# Side-chain replacements in a minibinder against a Bacillales NUDIX domain-containing protein

Target sequence: MINEKDNGQEFLDFIQIEESDVDSFLPIAGSYAVIKVNGDFLLCFNKWRNQWELPAGKREKNETISDCAFRELLEETGQMPDELKFSGLMKVRKEDGSVKYNPVFFGEMEILHPFQENEETTKIILWDKSCLEEPIDKVDHHLLKYLAHIWKVKMF

Starting binder, 63 residues: MTEEDRRTADAFLAVFRRKMAESNPELIRRVFFAHLERAAGGPGYTAEQVRYMREQMEEHLNS

Computed backbone of the complex, before any changes:
Amino acid sequence: MINEKDNGQEFLDFIQIEESDVDSFLPIAGSYAVIKVNGDFLLCFNKWRNQWELPAGKREKNETISDCAFRELLEETGQMPDELKFSGLMKVRKEDGSVKYNPVFFGEMEILHPFQENEETTKIILWDKSCLEEPIDKVDHHLLKYLAHIWKVKMF
Amino acid sequence: MTEEDRRTADAFLAVFRRKMAESNPELIRRVFFAHLERAAGGPGYTAEQVRYMREQMEEHLNS
């Protein structure tokens, strides 16, 4: 059983498109980086929200969705895969009922670089879908379950 | 610096060099040096690795 933290947002869908077509979806929200290491997924524990999350954040001015995913991953976790590949858009309903689209990038690594605590993240984990003592963000958890299902990644 | 430490640093540099060729080089440069500054005080990289990575990136930018 996985404890989830519900912030009033809901995972609606995952849309597989070409990166060049992203601008036909509005609004585009922050980019996600899903990192897999030997079948386990990288999570970071956010010190302000007190929950496990996927690495993610909003674009800076004049930043592409790809560069955003790269930057947020590095800033939050210190990790840098050889490449991050655009995988699609996560469609999310916000608490106020409106919809946003989060670009999702995927990368694989053989081993993680050493982690250093930072302004956002107190710890990281390679999560094998077992119990977590602290909750995971509900939307992020749903995205991982969805991606594991369609990519045929063993969840147990 | 050990051989493993150099290999780790070189792998890190290679990714940033590729990103700079593919993306906004000013942004990637900023991200690189900001990360090195933070890393210099932490357990992830030795001071020698940070100096090496900084030197190699500066050399790359000037080539």

The site on this NUDIX protein centred on a helix carrying Ser66, Asp67, Phe70, Arg71, Leu74 and Glu75. The surrounding loops supplied Glu60, Asn62 and Glu63, along with Met80, Pro81, Asp82, His113, Pro114 and Gln116. The binder faced it with two helices and their adjoining loops.

All structures and binding outcomes here were computed, and none was measured. Each mutant was built from the best design so far and compared with it.

## Glutamate in place of Pro43

The binder's Pro43, in the loop after its second helix, rested against the target's Gln116. With glutamate there, computed binding went down. Glu43 hardly reached Gln116, and the binder's Val15 lost touch with the target's Phe70. Proline's rigid ring may have helped hold the loop in position.

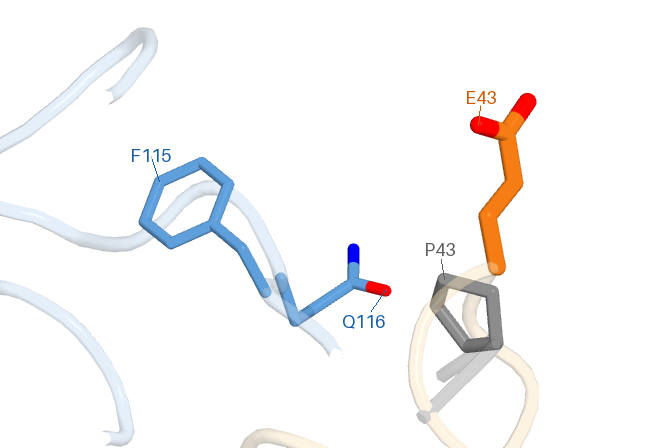
Glutamate in place of Pro43 near the target's Phe115 and Gln116, with the old side chain gray, the new one orange and target residues blue. Throughout, dashed lines are the polar contacts of just the one model drawn; a bond that most other predictions lack is treated as absent in the text.

## Lysine in place of Leu27

Leu27, on the binder's second helix, lay against the target's Glu63. The lysine mutant scored far below the starting design, and the prediction could not place it reliably on the target. Evidently a positive charge near acidic residues was not sufficient.

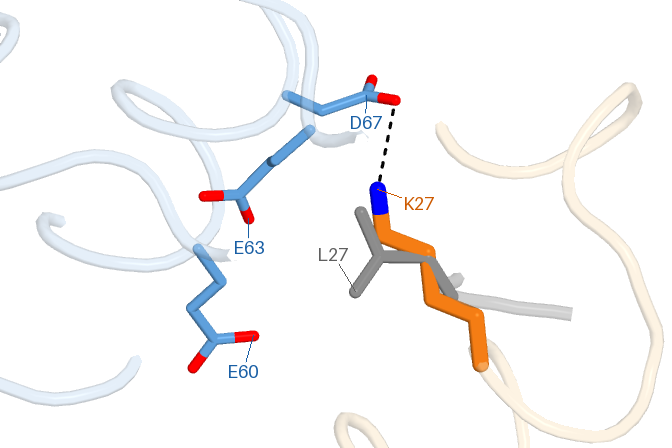
Lysine in place of Leu27, with the target's Glu60, Glu63 and Asp67.

## Alanine in place of Ile28

The neighbouring Ile28 only grazed the target's Asp67 and Phe70. Alanine weakened predicted binding and made no lasting contact. So little was lost at the interface that isoleucine may have mattered more for supporting the binder's own fold.

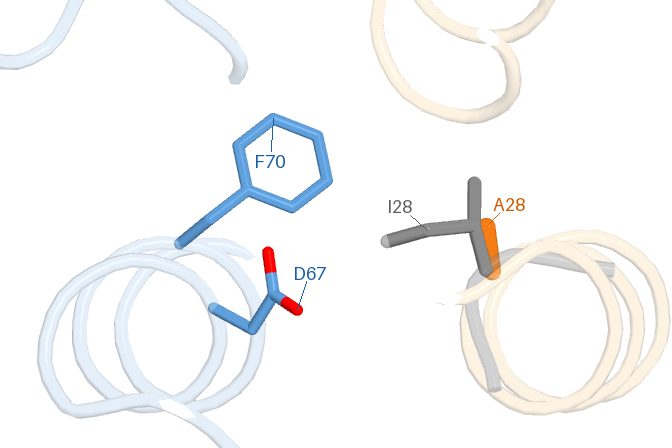
Alanine in place of Ile28, with the target's Asp67 and Phe70.

## Tyrosine in place of Val31

Val31, further along that helix, touched the target's Arg71. Computed binding went up with tyrosine, and this mutant became the best design so far.

Tyr31 lay against both Phe70 and Arg71 and hydrogen-bonded to Glu63, while the binder's Arg38 gained contact with the target's Glu75. A broad ring with a polar tip probably suited this meeting of aromatic and charged surfaces.

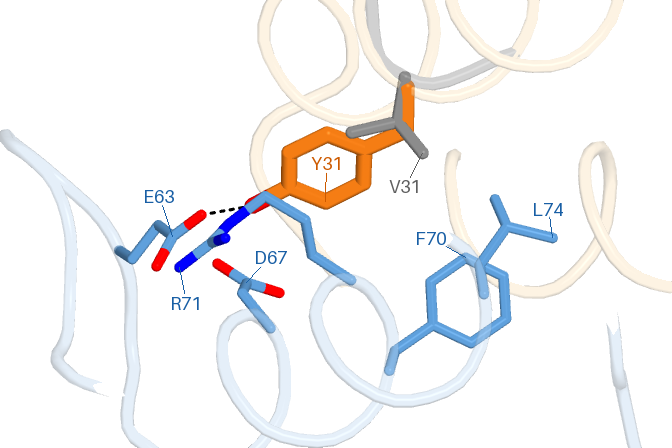
Tyrosine in place of Val31, with the target's Glu63, Asp67, Phe70, Arg71 and Leu74.

## Methionine in place of Tyr31

Methionine next replaced that tyrosine, with its contacts to the target's Glu63, Phe70 and Arg71. Predicted binding was much weaker. Met31 touched Asp67, Phe70 and Arg71, but the hydrogen bond to Glu63 vanished, as did Arg38's contact with Glu75. Flexible hydrophobic bulk seemed a poor substitute for the ring and hydroxyl.

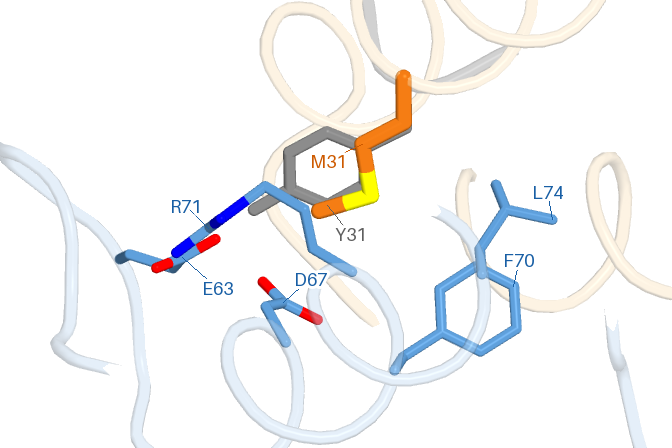
Methionine in place of Tyr31, with the target's Glu63, Asp67, Phe70, Arg71 and Leu74.

## Arginine in place of Tyr31

The same tyrosine, spanning the target's Glu63, Phe70 and Arg71, was also exchanged for arginine. This was expected to hurt badly, and no dependable binding arrangement emerged. Arginine can donate hydrogen bonds, but here it may have put its charge too near Arg71.

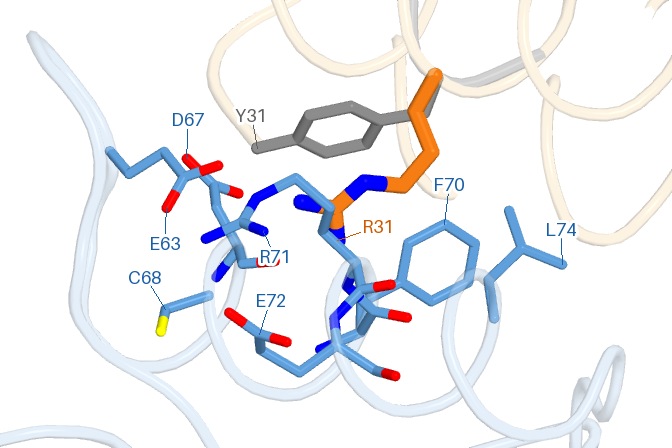
Arginine in place of Tyr31, overlaid on the earlier design's pose, with target residues including Glu63, Phe70 and Arg71.

## Serine in place of Ala39

Ala39, late in the binder's second helix, just brushed the target's Gln116. Serine left computed binding about level and was not kept. It touched Gln116 just as faintly, so its hydroxyl apparently found no useful partner.

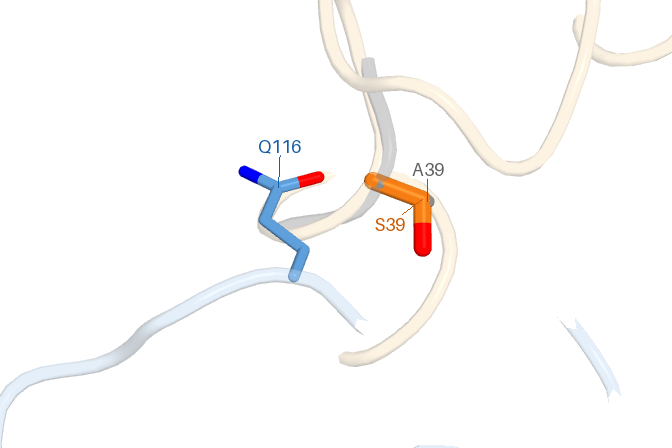
Serine in place of Ala39, with the target's Gln116.

## Tryptophan in place of Val15, lysine in place of Arg30

Val15, on the binder's first helix, sat against the target's Phe70 and Met80, while Arg30 had no stable contact in the best design so far. The double mutant's computed binding fell sharply.

Trp15 kept valine's partners and added Pro81, including a backbone hydrogen bond, and Lys30 formed a salt bridge with Glu60. However, the binder's Arg18 lost its hydrogen bond to the Asp82 backbone, and Lys19 its salt bridge to Asp67. The large ring may have displaced the first helix, though neither replacement was tested alone.

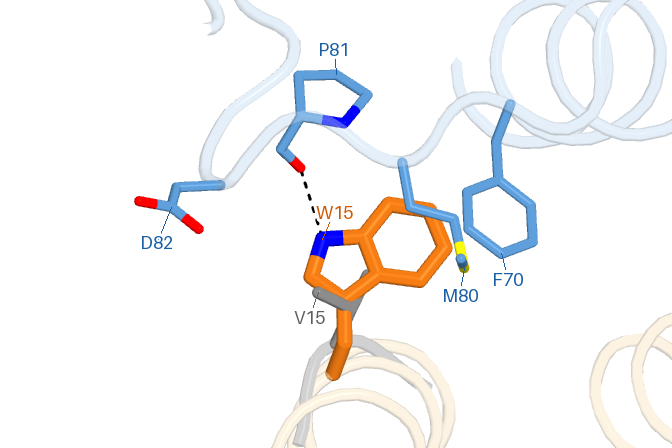
Tryptophan in place of Val15, with the target's Phe70, Met80, Pro81 and Asp82.

## Leucine in place of Gly42

The binder's loop residue Gly42 scarcely met the target's Gln116. With leucine, the mutant scored below the best design so far. Leu42 pressed against Gln116 and the binder's Tyr45 reached Pro114, but Pro43 and the backbone of Arg38 both let go of Gln116. The loop seemed to trade old contacts for new ones.

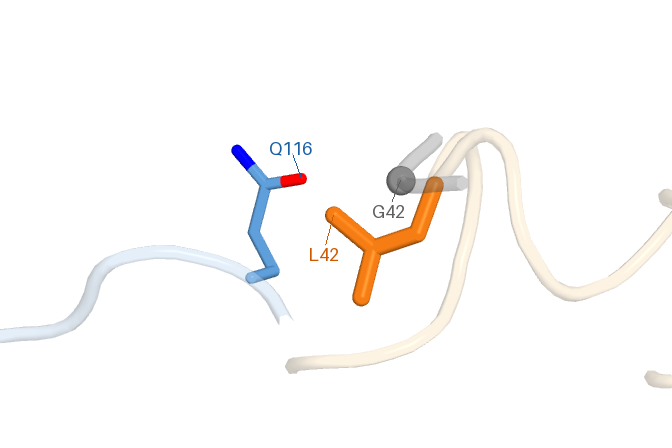
Leucine in place of Gly42, with the target's Gln116.

## Threonine in place of Lys19, methionine in place of Arg38

The binder's Lys19 hydrogen-bonded to the target's Ser66, paired with Asp67 and lay along Phe70. Arg38 touched Glu75 and bonded to Gln116 through its backbone. Replacing both made predicted binding far weaker.

Thr19 retained only Phe70. Met38 kept the backbone bond and touched Asn118 instead of Glu75. Several contacts elsewhere disappeared, and the binder's Arg30 paired with Glu63 but came close to the like-charged Arg71. Removing positive charges facing acidic residues was a plausible cause, but the blame could not be divided.

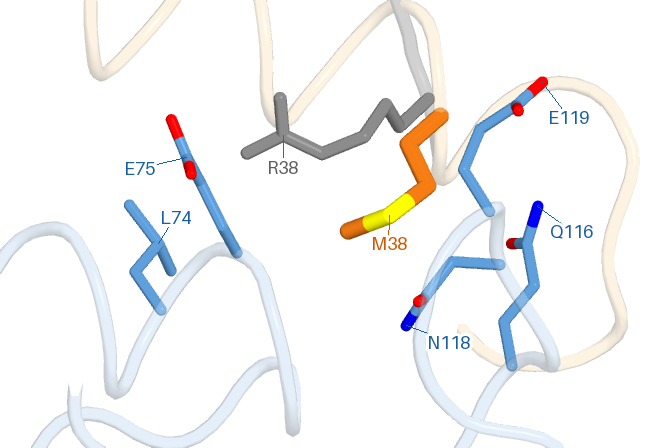
Methionine in place of Arg38, with the target's Leu74, Glu75, Gln116, Asn118 and Glu119.

## Arginine in place of both Lys19 and Leu27

Lys19 engaged the target's Ser66, Asp67 and Phe70, and Leu27 rested on Asn62 and Glu63. The mutant with arginine at both positions scored above the best design so far and took over that role.

Arg19 preserved lysine's contacts. Arg27 stayed against Glu63, hydrogen-bonded to the Asn62 backbone and formed a salt bridge with Asp67, which the binder's Tyr31 now touched too. Arginine's broad charged end can bridge partners more readily than lysine's, perhaps explaining the contrast with Lys27. Still, the gain belonged to the pair.

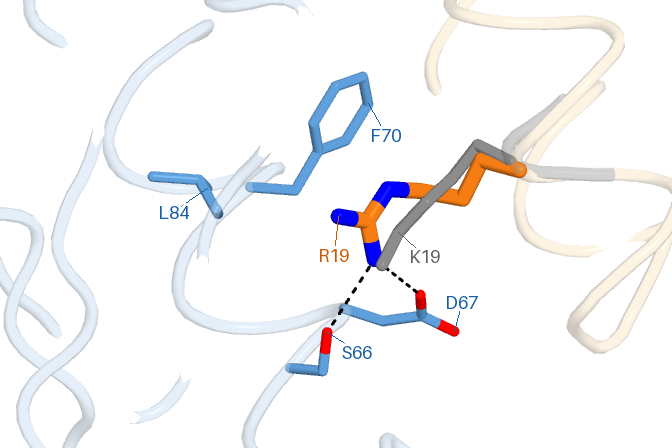
Arginine in place of Lys19, with the target's Ser66, Asp67, Phe70 and Leu84.

## Alanine in place of Gly42

Gly42, still only skimming the target's Gln116, was changed to alanine. Computed binding was essentially unchanged, and glycine stayed. Ala42 met Gln116 and caused the same exchange of loop contacts as leucine. That exchange alone therefore did not explain leucine's penalty, which may have reflected its size.

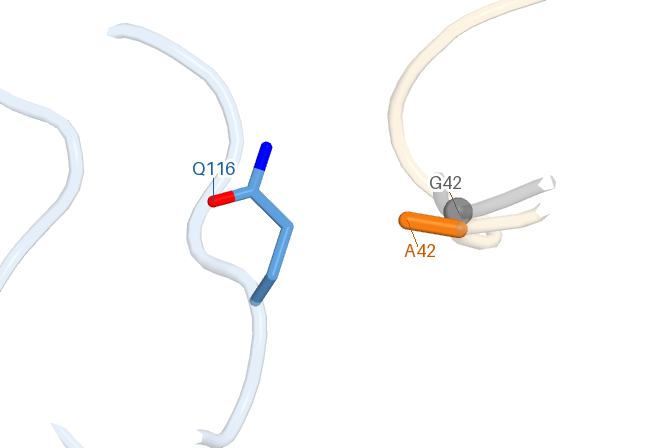
Alanine in place of Gly42, with the target's Gln116.

## Arginine in place of Ser23, tyrosine in place of Arg27

Ser23, between the binder's first two helices, hydrogen-bonded to the target's Asp67, while Arg27 engaged Asn62, Glu63 and Asp67. Together the replacements were expected to hurt severely, and the modelled complex became unreliable. Both altered a partner of Asp67, so crowding at 23, lost charge at 27, or both could have been responsible.

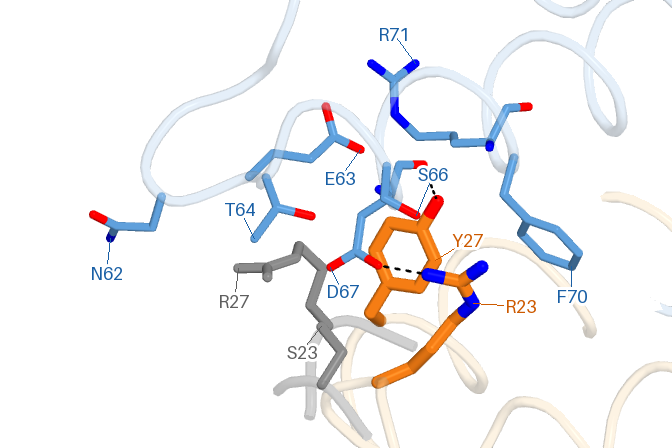
Arginine in place of Ser23 and tyrosine in place of Arg27, with target residues including Asn62, Glu63 and Asp67.

## Tyrosine in place of Phe12, lysine in place of Arg27

Phe12, on the binder's first helix, touched the target's Met80, and Arg27 linked Asn62, Glu63 and Asp67. Computed binding dropped steeply for this pair, leaving no trustworthy placement. The result echoed the earlier Lys27 mutant, although a hydroxyl beside the hydrophobic Met80 might also have contributed.

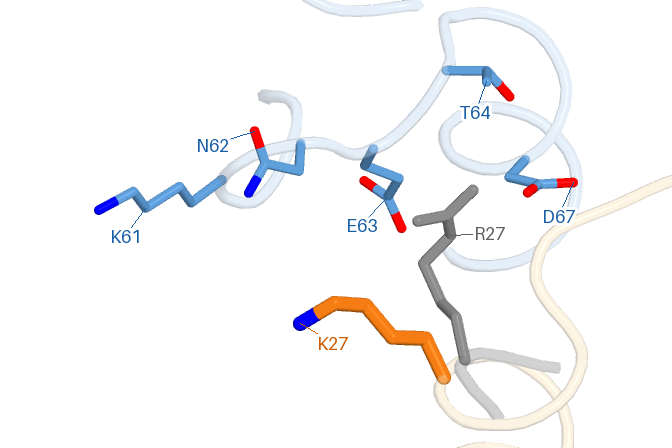
Lysine in place of Arg27, overlaid on the earlier design's pose, with the target's Lys61, Asn62, Glu63, Thr64 and Asp67.

## Methionine in place of Tyr31, alongside Arg19 and Arg27

In this background, Tyr31 hydrogen-bonded to the target's Glu63 and touched Asp67, Phe70 and Arg71. Predicted binding was weaker with methionine, though by less than before. Met31 kept only Phe70 and Arg71. The binder's Arg27 gave up its Asp67 salt bridge for Glu60, Glu63 and the Lys61 backbone, possibly compensating in part.

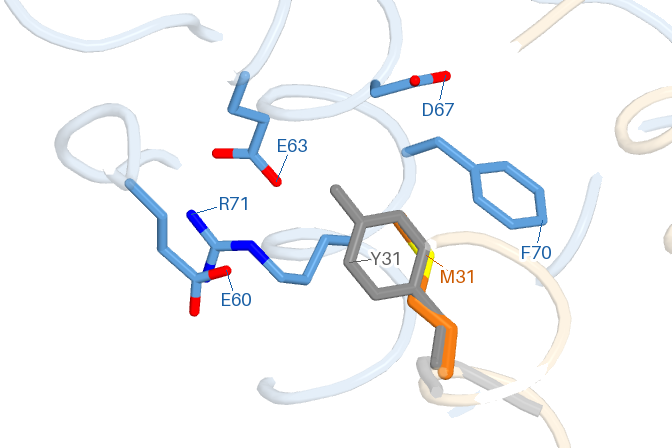
Methionine in place of Tyr31, with the target's Glu60, Glu63, Asp67, Phe70 and Arg71.

## Proline in place of Ile28, leucine in place of Arg30

The binder's Ile28 lightly touched the target's Asp67, and Arg30 now had a salt bridge to Glu60. This mutant scored far below the best design so far.

Neither new residue held a contact. The binder's Arg19 lost its hydrogen bond to Ser66, Ser23 its bond to Asp67, and Arg27 its salt bridge. Proline may have distorted the helix, but its effect could not be separated from the loss of Arg30's charge.

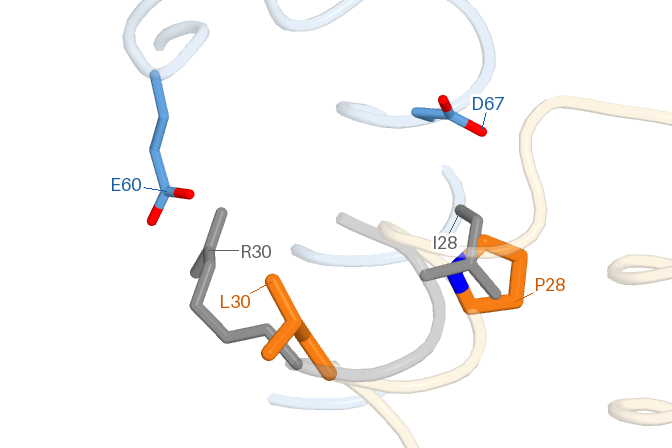
Proline in place of Ile28 and leucine in place of Arg30, with the target's Glu60 and Asp67.

## Isoleucine in place of Phe12

Phe12, resting on the target's Met80, was replaced by isoleucine alone. Predicted binding was stronger, and the replacement was kept.

Ile12 touched His113 as well as Met80. The binder's His35 also reached Met80, and Tyr45 met Pro114. The smaller, branched side chain probably let this end of the interface settle closer.

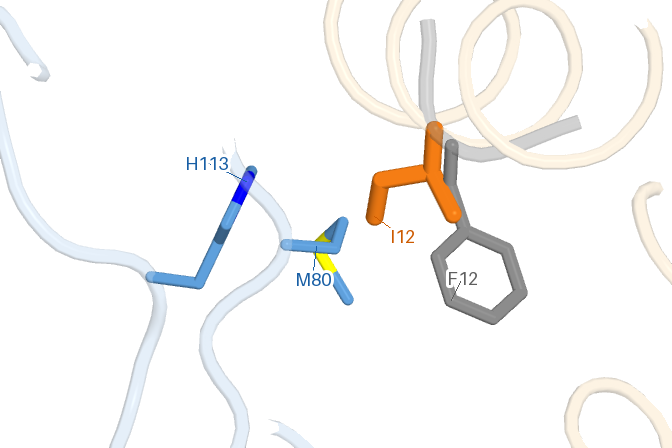
Isoleucine in place of Phe12, with the target's Met80 and His113.

## What this target wants from a binder

The best design overall carried Ile12, Arg19, Arg27 and Tyr31. Its computed binding was far stronger than the starting design's, and its interface was predicted with confidence.

Final sequence: MTEEDRRTADAILAVFRRRMAESNPERIRRYFFAHLERAAGGPGYTAEQVRYMREQMEEHLNS

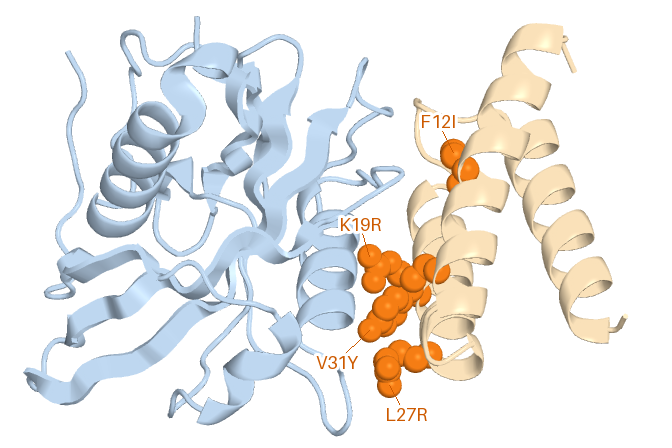
The final complex, with the target pale blue, the binder pale orange and side chains that differ from the start as orange spheres.

The predictions favored a hydrophobic cover for the target's Phe70, Leu74 and Met80, provided by the binder's Ile12, Val15, Phe16 and His35. Position 12 preferred isoleucine to phenylalanine. Position 31 did best with tyrosine, its ring against Phe70 and Arg71 and its hydroxyl available to Glu63.

Around the target's Asp67, they favored arginines at binder positions 19 and 27, with Ser23 adding a hydrogen bond. At the edges, Arg18 paired with the target's Asp82 and Arg30 with Glu60, while Arg38 and Pro43 held Gln116. Serine at 39 and alanine at 42 made little difference.

The predictions argued against lysine at 27, methionine or arginine at 31, alanine at 28, leucine at 42 and glutamate at 43. Tryptophan at 15, proline at 28 and removing the charge at 19 or 38 also looked risky, though each was seen only in a double mutant. New contacts were no guarantee of stronger predicted binding when established ones were lost along the way.